Tuning a minibinder against an Rrf2 family protein

The binder covers a largely helical surface on an Rrf2 family protein from Massilia, where nonpolar side chains lie among charged ones and beside a loop. Everything said here about structure and binding is predicted by computation, and none of it is measured in an assay.

Target sequence: MRADFRLARMLHALVHIHGRKGTTSSEELAVVLDTNPVLVRRMMGGLRDAGYVQSTAGRNGGWVLSVDPDSITMLDVYEALEEPVIFAIGANVDHPGCAQEQAISGALEVAMAQAAGALLREFSQVKLSAFMPPPNA

Starting binder, 68 residues: PSVAEVERMSPDTLAYLLFQLRRERRKARRAGDGRELRRLNREAHKVYIVAKRRFPGDAELFLKQGRL

This is the structural model for those sequences.
Amino acid sequence: MRADFRLARMLHALVHIHGRKGTTSSEELAVVLDTNPVLVRRMMGGLRDAGYVQSTAGRNGGWVLSVDPDSITMLDVYEALEEPVIFAIGANVDHPGCAQEQAISGALEVAMAQAAGALLREFSQVKLSAFMPPPNA
Amino acid sequence: PSVAEVERMSPDTLAYLLFQLRRERRKARRAGDGRELRRLNREAHKVYIVAKRRFPGDAELFLKQGRL
């Protein structure tokens, strides 16, 4: 399984945008995240669709945070990613009538649901504001 | 899962179930599959109502308004 850095990158992008007193262009974010503006726009689209950022038009267009950082969590950001996946462990369906395959798949599903739920709980306890300086600091 | 099964789930299992339902809902929305979207919305709402009733202190875990 290859590492998925999207959560960390999205959190970093949001922190950067908040620290700016205006808008932040996709080009600026691409430099910050060491990537290109097309990929940045794709990533930011998910956050916009969730209502956490807005894009502005015009001469000084770019991205701004559209929620209070105290009002969203790491879980909120994680769920805004396109097709977020917790584990690369799957339950196969090679022989749908096989009792042993069904039993194995069931056990995997139970274990992964419990572990995944625990991870989501940890994410839900971390506010975006935890990564930002206090107001007027 | 049935209402009876959902009533027995741990808060972590409920959170994972809602996460999966929201993921499938996003897929249905992108695909323009209105029938599946309505089905998933009903399922997610049923689970959310039980989760909110059973575990009112875990609002951040289950769903903010607007994600349901």

Most initial contacts come from the binder's second helix. Its D12 pairs with target R121, Y16 and F19 rest on mostly nonpolar side chains, and R22 and R26 reach target E79. Loop residues near the binder's C terminus add further contacts. Each mutant is made from the working design, the best so far, and compared with it.

The first mutant changes P to A at position 11 and R to Q at position 23. Its predicted grip on the target is far tighter than before. Binder R23 only grazes target E83, P84 and V85, whereas Q23 settles against P84. Position 11 still just brushes target R121, though alanine may alter how the helix begins. Binder R26 gains a backbone hydrogen bond to target L81, while R30 loses its salt bridge to target E83. Neither substitution can be credited alone, and both enter the working design.

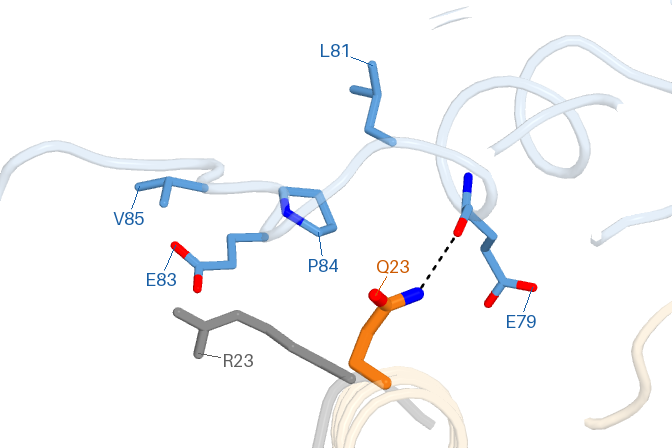
R to Q at position 23 near target E83, P84 and V85, with the old side chain gray, the new one orange and target residues blue. Only one of the repeated predictions is pictured each time, with dashes for its possible hydrogen bonds; the description keeps to bonds found in a majority of the models.

Changing R to V at position 26 appears to impair predicted binding. Arginine hydrogen bonds to the backbone of target E79, A80 and L81, while valine makes no lasting contact. A target helix ends here, and its exposed carbonyls probably suit a long hydrogen bond donor. R26 stays.

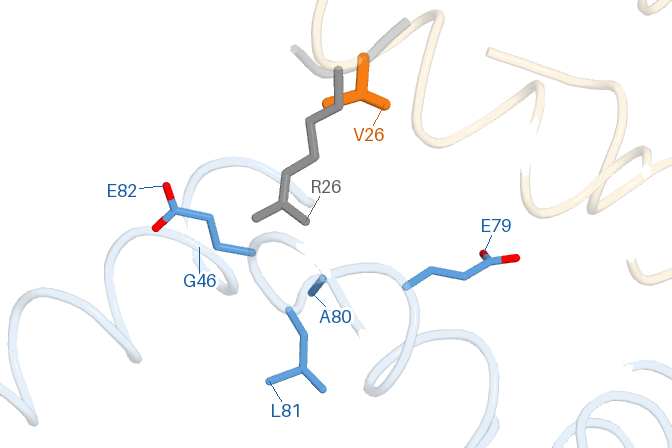
R to V at position 26, with target E79, A80 and L81.

Together, A to Y at position 15, F to S at position 19 and Q to R at position 65 greatly weaken modelled binding. The mutant cannot be placed reliably on the target, so its contacts are unknown. In the working design, F19 lies against target Y78, E79, P84 and L120, and Q65 hydrogen bonds to target D76. Removing the ring is a plausible cause, as is crowding at position 15. None is kept.

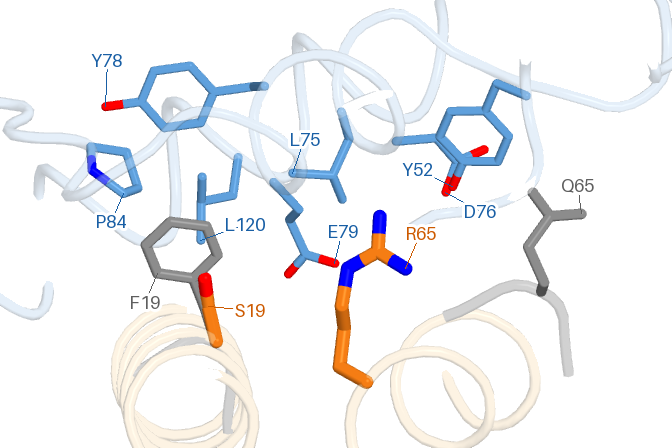
Q to R at position 65 and F to S at position 19, laid onto the earlier design's pose beside target D76, Y78 and P84.

Per the model, S to R at position 10 with R to F at position 26 probably impairs recognition of the target. Binder R10 makes fuller contact with target Q114 than serine does, but F26 merely skims target E79. Like valine, phenylalanine cannot replace arginine's hydrogen bonds, which likely explains why the pair is dropped.

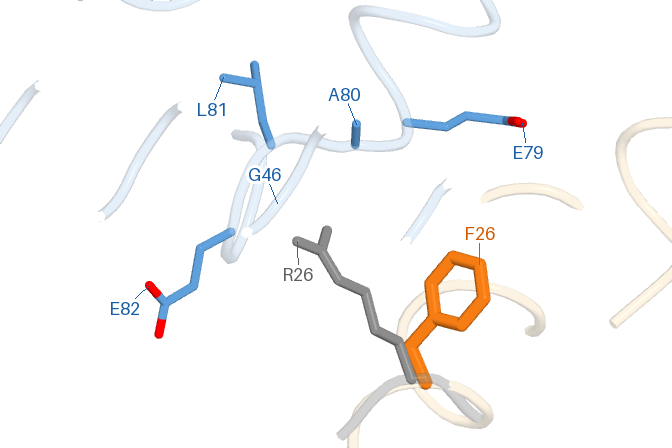
R to F at position 26, with target E79, A80 and L81.

The mutant with A to L at position 15 shows improved predicted binding. Alanine scarcely reaches target L120, while leucine rests against both L120 and R121. The larger side chain probably buries more nonpolar surface, which even an arginine offers along its hydrocarbon stem. L15 joins the working design.

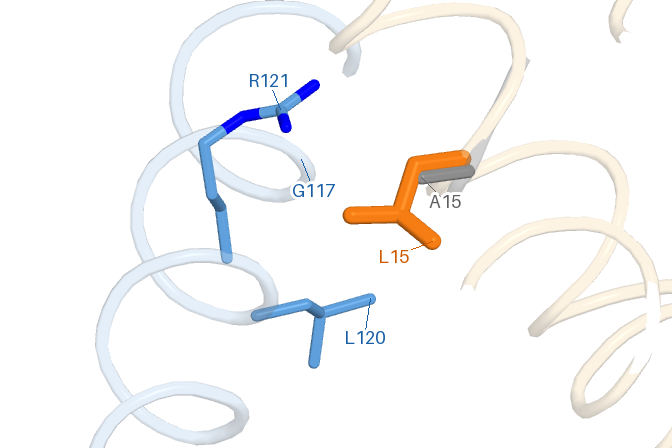
A to L at position 15, with target G117, L120 and R121.

The next mutant combines D to A at position 12, L to F at position 15 and Y to F at position 16. Against the working design, it loses heavily on predicted affinity and is set aside. Binder F15 adds contact with target L75, and F16 with target L120, but A12 cannot form the salt bridge to target R121. The extra packing may not repay that loss, although the three effects cannot be separated here.

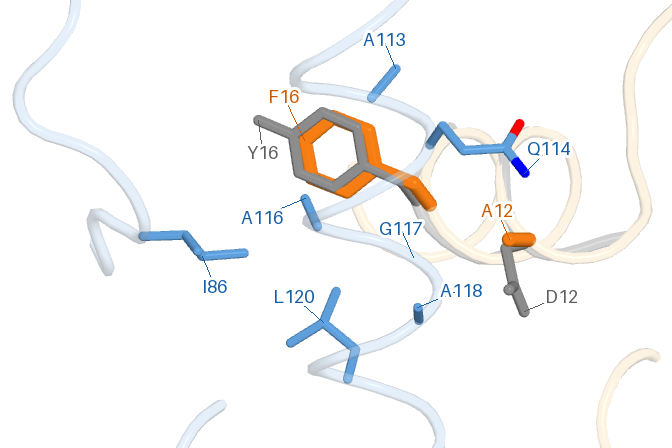
Y to F at position 16 and D to A at position 12, with target I86, G117 and L120.

With R to A at position 26 and D to Y at position 58, the computed grip is looser than before. Binder A26 gives up the backbone hydrogen bonds to target E79 and L81. Binder Y58 trades a salt bridge with target R121 for a hydrogen bond and packing. Either loss could contribute, and neither substitution is kept.

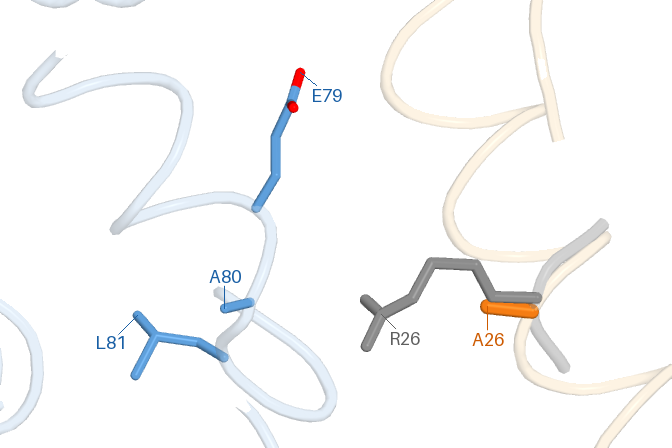
R to A at position 26, with target E79, A80 and L81.

Changing D to T at position 12 appears to impair predicted binding severely. Threonine still lies against target G117 and A118 and adds Q114, but the salt bridge to target R121 is gone. Because this is a lone substitution that preserves packing, it points to the negative charge as the important feature. D12 stays.

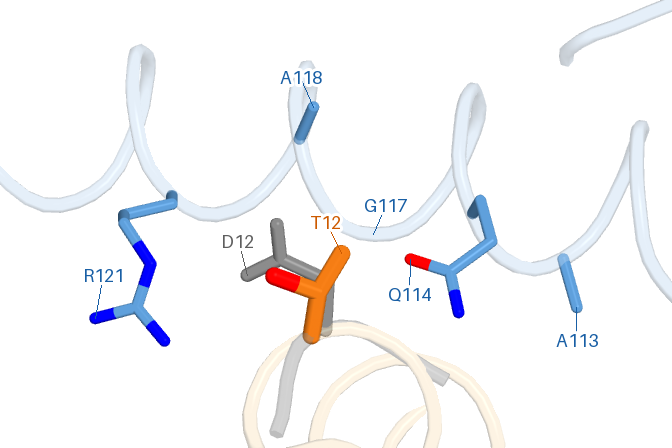
D to T at position 12, with target Q114, G117, A118 and R121.

Substituting E to S at position 60 leaves modelled binding essentially unchanged. Neither side chain makes a persistent target contact from this loop position. Binder Q23 gains a hydrogen bond to the backbone of target E79 without evident benefit, and the working design stands.

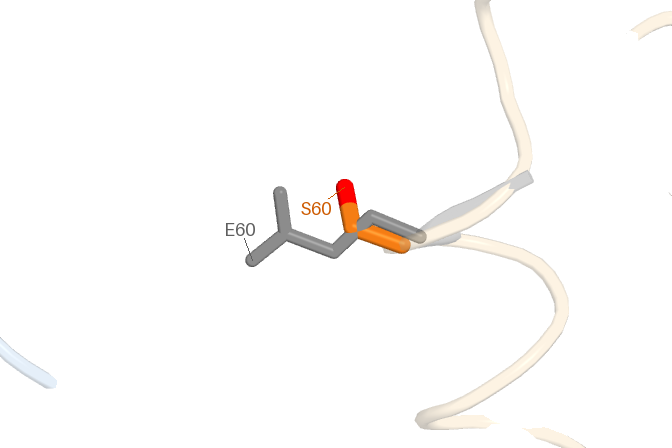
E to S at position 60, with no target residue close enough to draw.

Per the model, combining T to I at position 13, E to S at position 60 and G to R at position 66 probably enhances recognition of the target. Binder I13 sits against target A113 and Q114, which threonine only grazes. In the binder's loop, R66 forms a new salt bridge with target E79, and S60 now meets target R121 and hydrogen bonds to S124. Since S60 alone is neutral, the gain probably needs at least one of its companions. All three are carried forward.

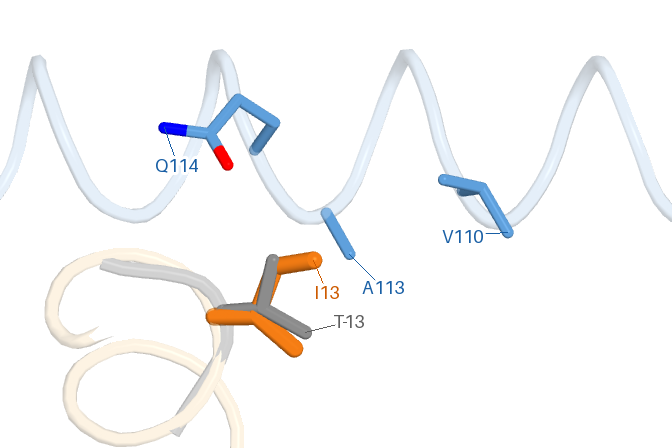
T to I at position 13, with target V110, A113 and Q114.

The mutant with K to R at position 27 shows about the same predicted binding. Arginine forms a salt bridge with target E83 where lysine has no steady partner. Pairing charges also costs them some hydration, which may cancel the gain. K27 stays.

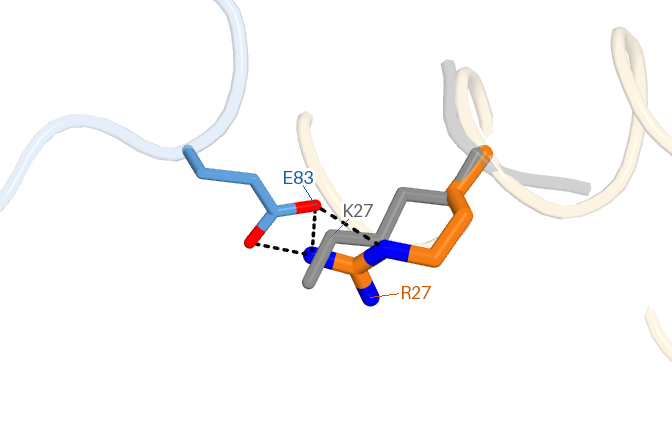
K to R at position 27, with target E83.

Another mutant carries I to V at position 13, L to Y at position 15 and L to N at position 63. It loses to the working design on predicted affinity by a wide margin. Binder V13 and Y15 keep the same target partners, but N63 lets go of target S124, and binder F19 and Q23 both leave target P84. The bulky tyrosine may shift the helix, though nothing isolates it. All three are discarded.

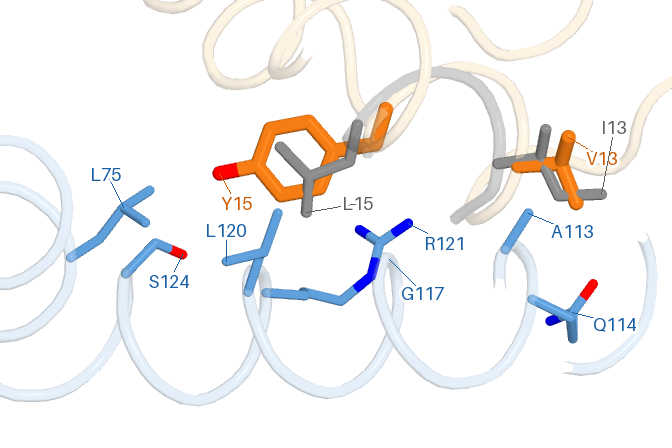
L to Y at position 15 and I to V at position 13, with target A113, Q114, L120 and R121.

With I to L at position 13, the predicted grip is looser than before. Both isomers contact target A113 and Q114, but with leucine, binder S10 and D12 lose their hydrogen bonds to Q114. Side chain shape seems to matter here, perhaps through how it seats the neighbors. I13 stays.

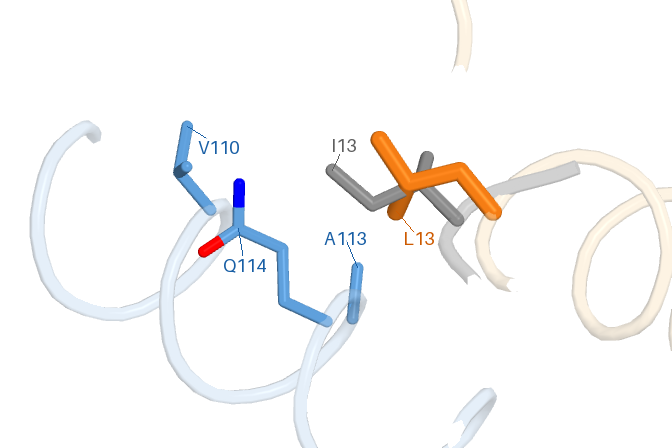
I to L at position 13, with target V110, A113 and Q114.

Combining S to R at position 10, A to Q at position 11 and F to A at position 19 appears to impair modelled binding. Binder R10 swaps a hydrogen bond to target Q114 for packing, and Q11 leans on target R121. Binder A19 loses target Y78 and P84 and hardly reaches E79 or L120. The space left by the ring is a likely cause, and the mutant is dropped.

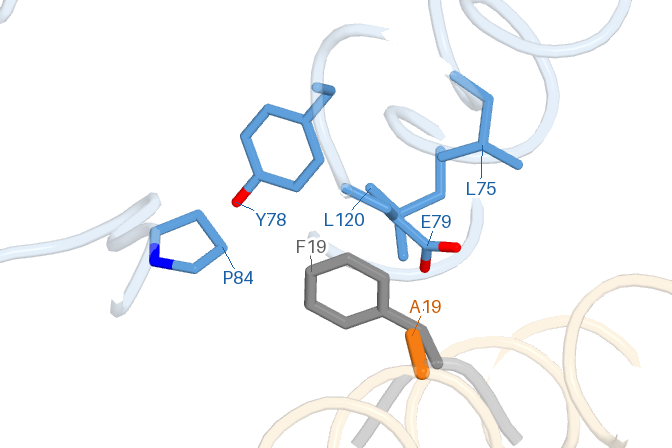
F to A at position 19, with target Y78, E79, P84 and L120.

Together, R to K at position 30 and K to M at position 64 leave predicted binding about the same. Binder K30 loses arginine's salt bridge to target D49, while M64 lies against target L75, replacing lysine's faint contacts with I72 and D76. The effects may cancel, or both may be small. Neither substitution is adopted.

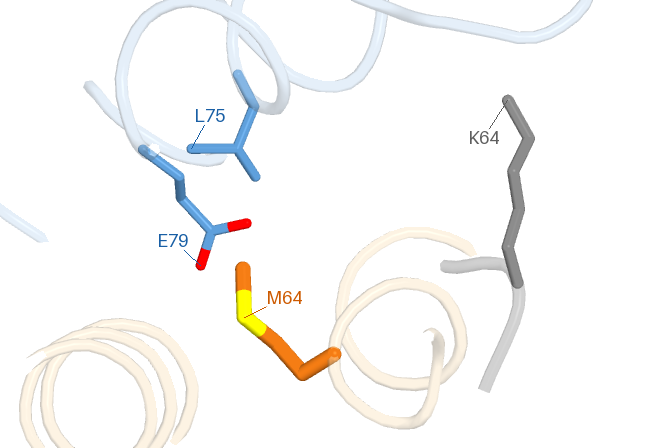
K to M at position 64 near target L75 and E79, with the old binder laid onto the new pose.

The next mutant has Y to V at position 16, S to L at position 60 and R to Y at position 66. Per the model, it probably impairs recognition greatly. Binder V16 retains target A116 but no longer reaches I86 or A113. Binder L60 and Y66 have no steady partners, so the hydrogen bond to target S124 and a salt bridge to target E79 also vanish. The damage may be shared, and none is kept.

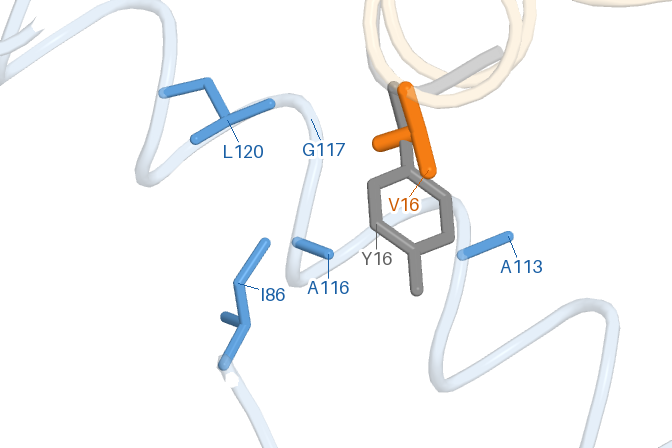
Y to V at position 16, with target I86, A113 and A116.

The mutant with L to F at position 37 shows essentially unchanged computed binding. Neither residue holds the target from this site in the binder's third helix. Binder R26 loses touch with target A80, suggesting that this particular contact is dispensable. L37 stays.

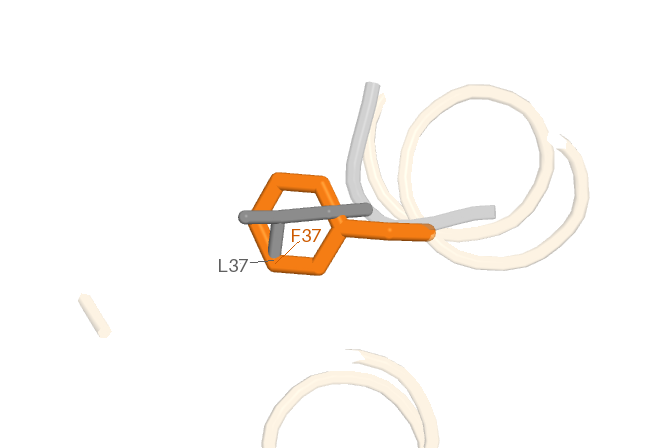
L to F at position 37, with no target residue close enough to draw.

Against the working design, K to M at position 64 with R to P at position 67 roughly ties on predicted affinity. Position 64 exchanges one set of faint contacts for another, and binder P67 just brushes target A50 where arginine has no lasting partner. Binder R30 again loses target D49 without apparent cost. The pair is not adopted.

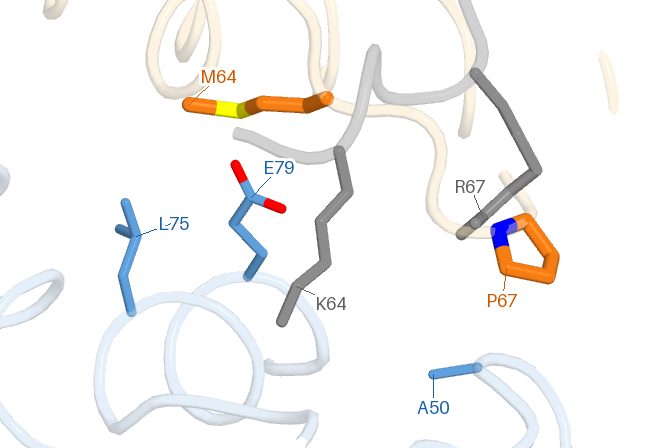
K to M at position 64 and R to P at position 67 near target A50, L75 and E79, with the old binder laid onto the new pose.

With N to S at position 41, the predicted grip is no tighter or looser than before. This position in the third helix has no steady target contact in either form. Binder S60 and L63 lose their contacts while L61 gains one with target R121, suggesting that the loop has comparable ways to settle. N41 stays.

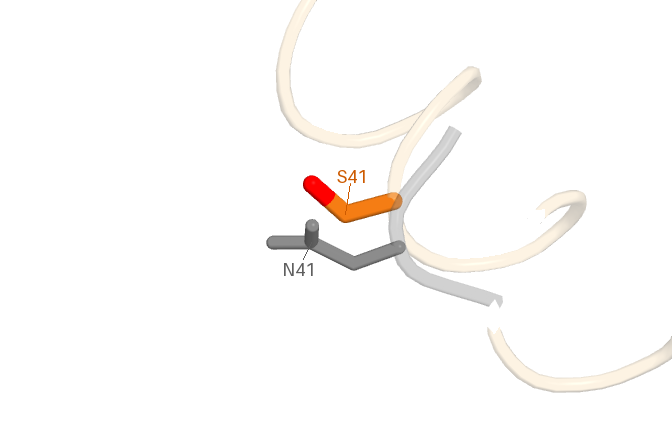
N to S at position 41, with no target residue close enough to draw.

The best design overall carries P to A at position 11, T to I at position 13, A to L at position 15, R to Q at position 23, E to S at position 60 and G to R at position 66. It is predicted to bind far better than the start, with a confidently modelled interface.

Final sequence: PSVAEVERMSADILLYLLFQLRQERRKARRAGDGRELRRLNREAHKVYIVAKRRFPGDASLFLKQRRL

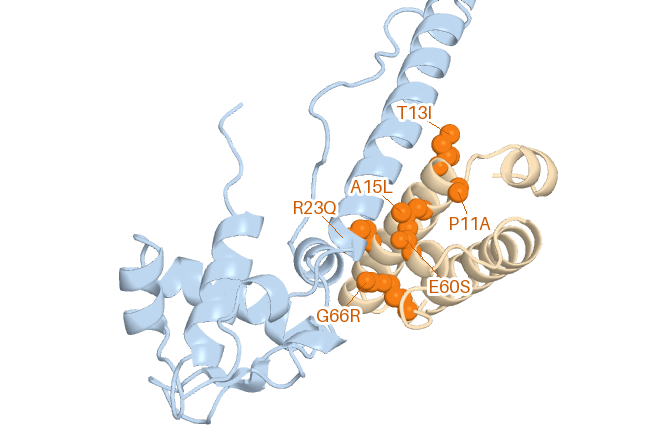
The whole final complex, with the target pale blue, the binder pale orange and side chains that differ from the start as orange spheres.

The predictions favor a binder helix with a nonpolar middle and charged anchors on either side. Single substitutions support aspartate at position 12, facing target R121, and arginine at position 26, reaching the target backbone around E79 to L81. They also favor isoleucine over leucine at position 13, against target A113 and Q114, and leucine over alanine at position 15, against target L120 and R121. Aromatic rings at positions 16 and 19 appear to suit the patch around target Y78, P84, I86 and A116, though that evidence comes from combined substitutions. Binder Q23 against target P84, and R22 and R66 paired with target E79, complete the favored arrangement without being tested singly.

The predictions argue against removing either anchor's charge or shrinking those rings, and every mutant with an aromatic residue at position 15 fares far worse, always alongside other changes. Positions 27, 30, 37, 41, 64 and 67 tolerate the substitutions tried, but extra contacts there bring no clear predicted gain.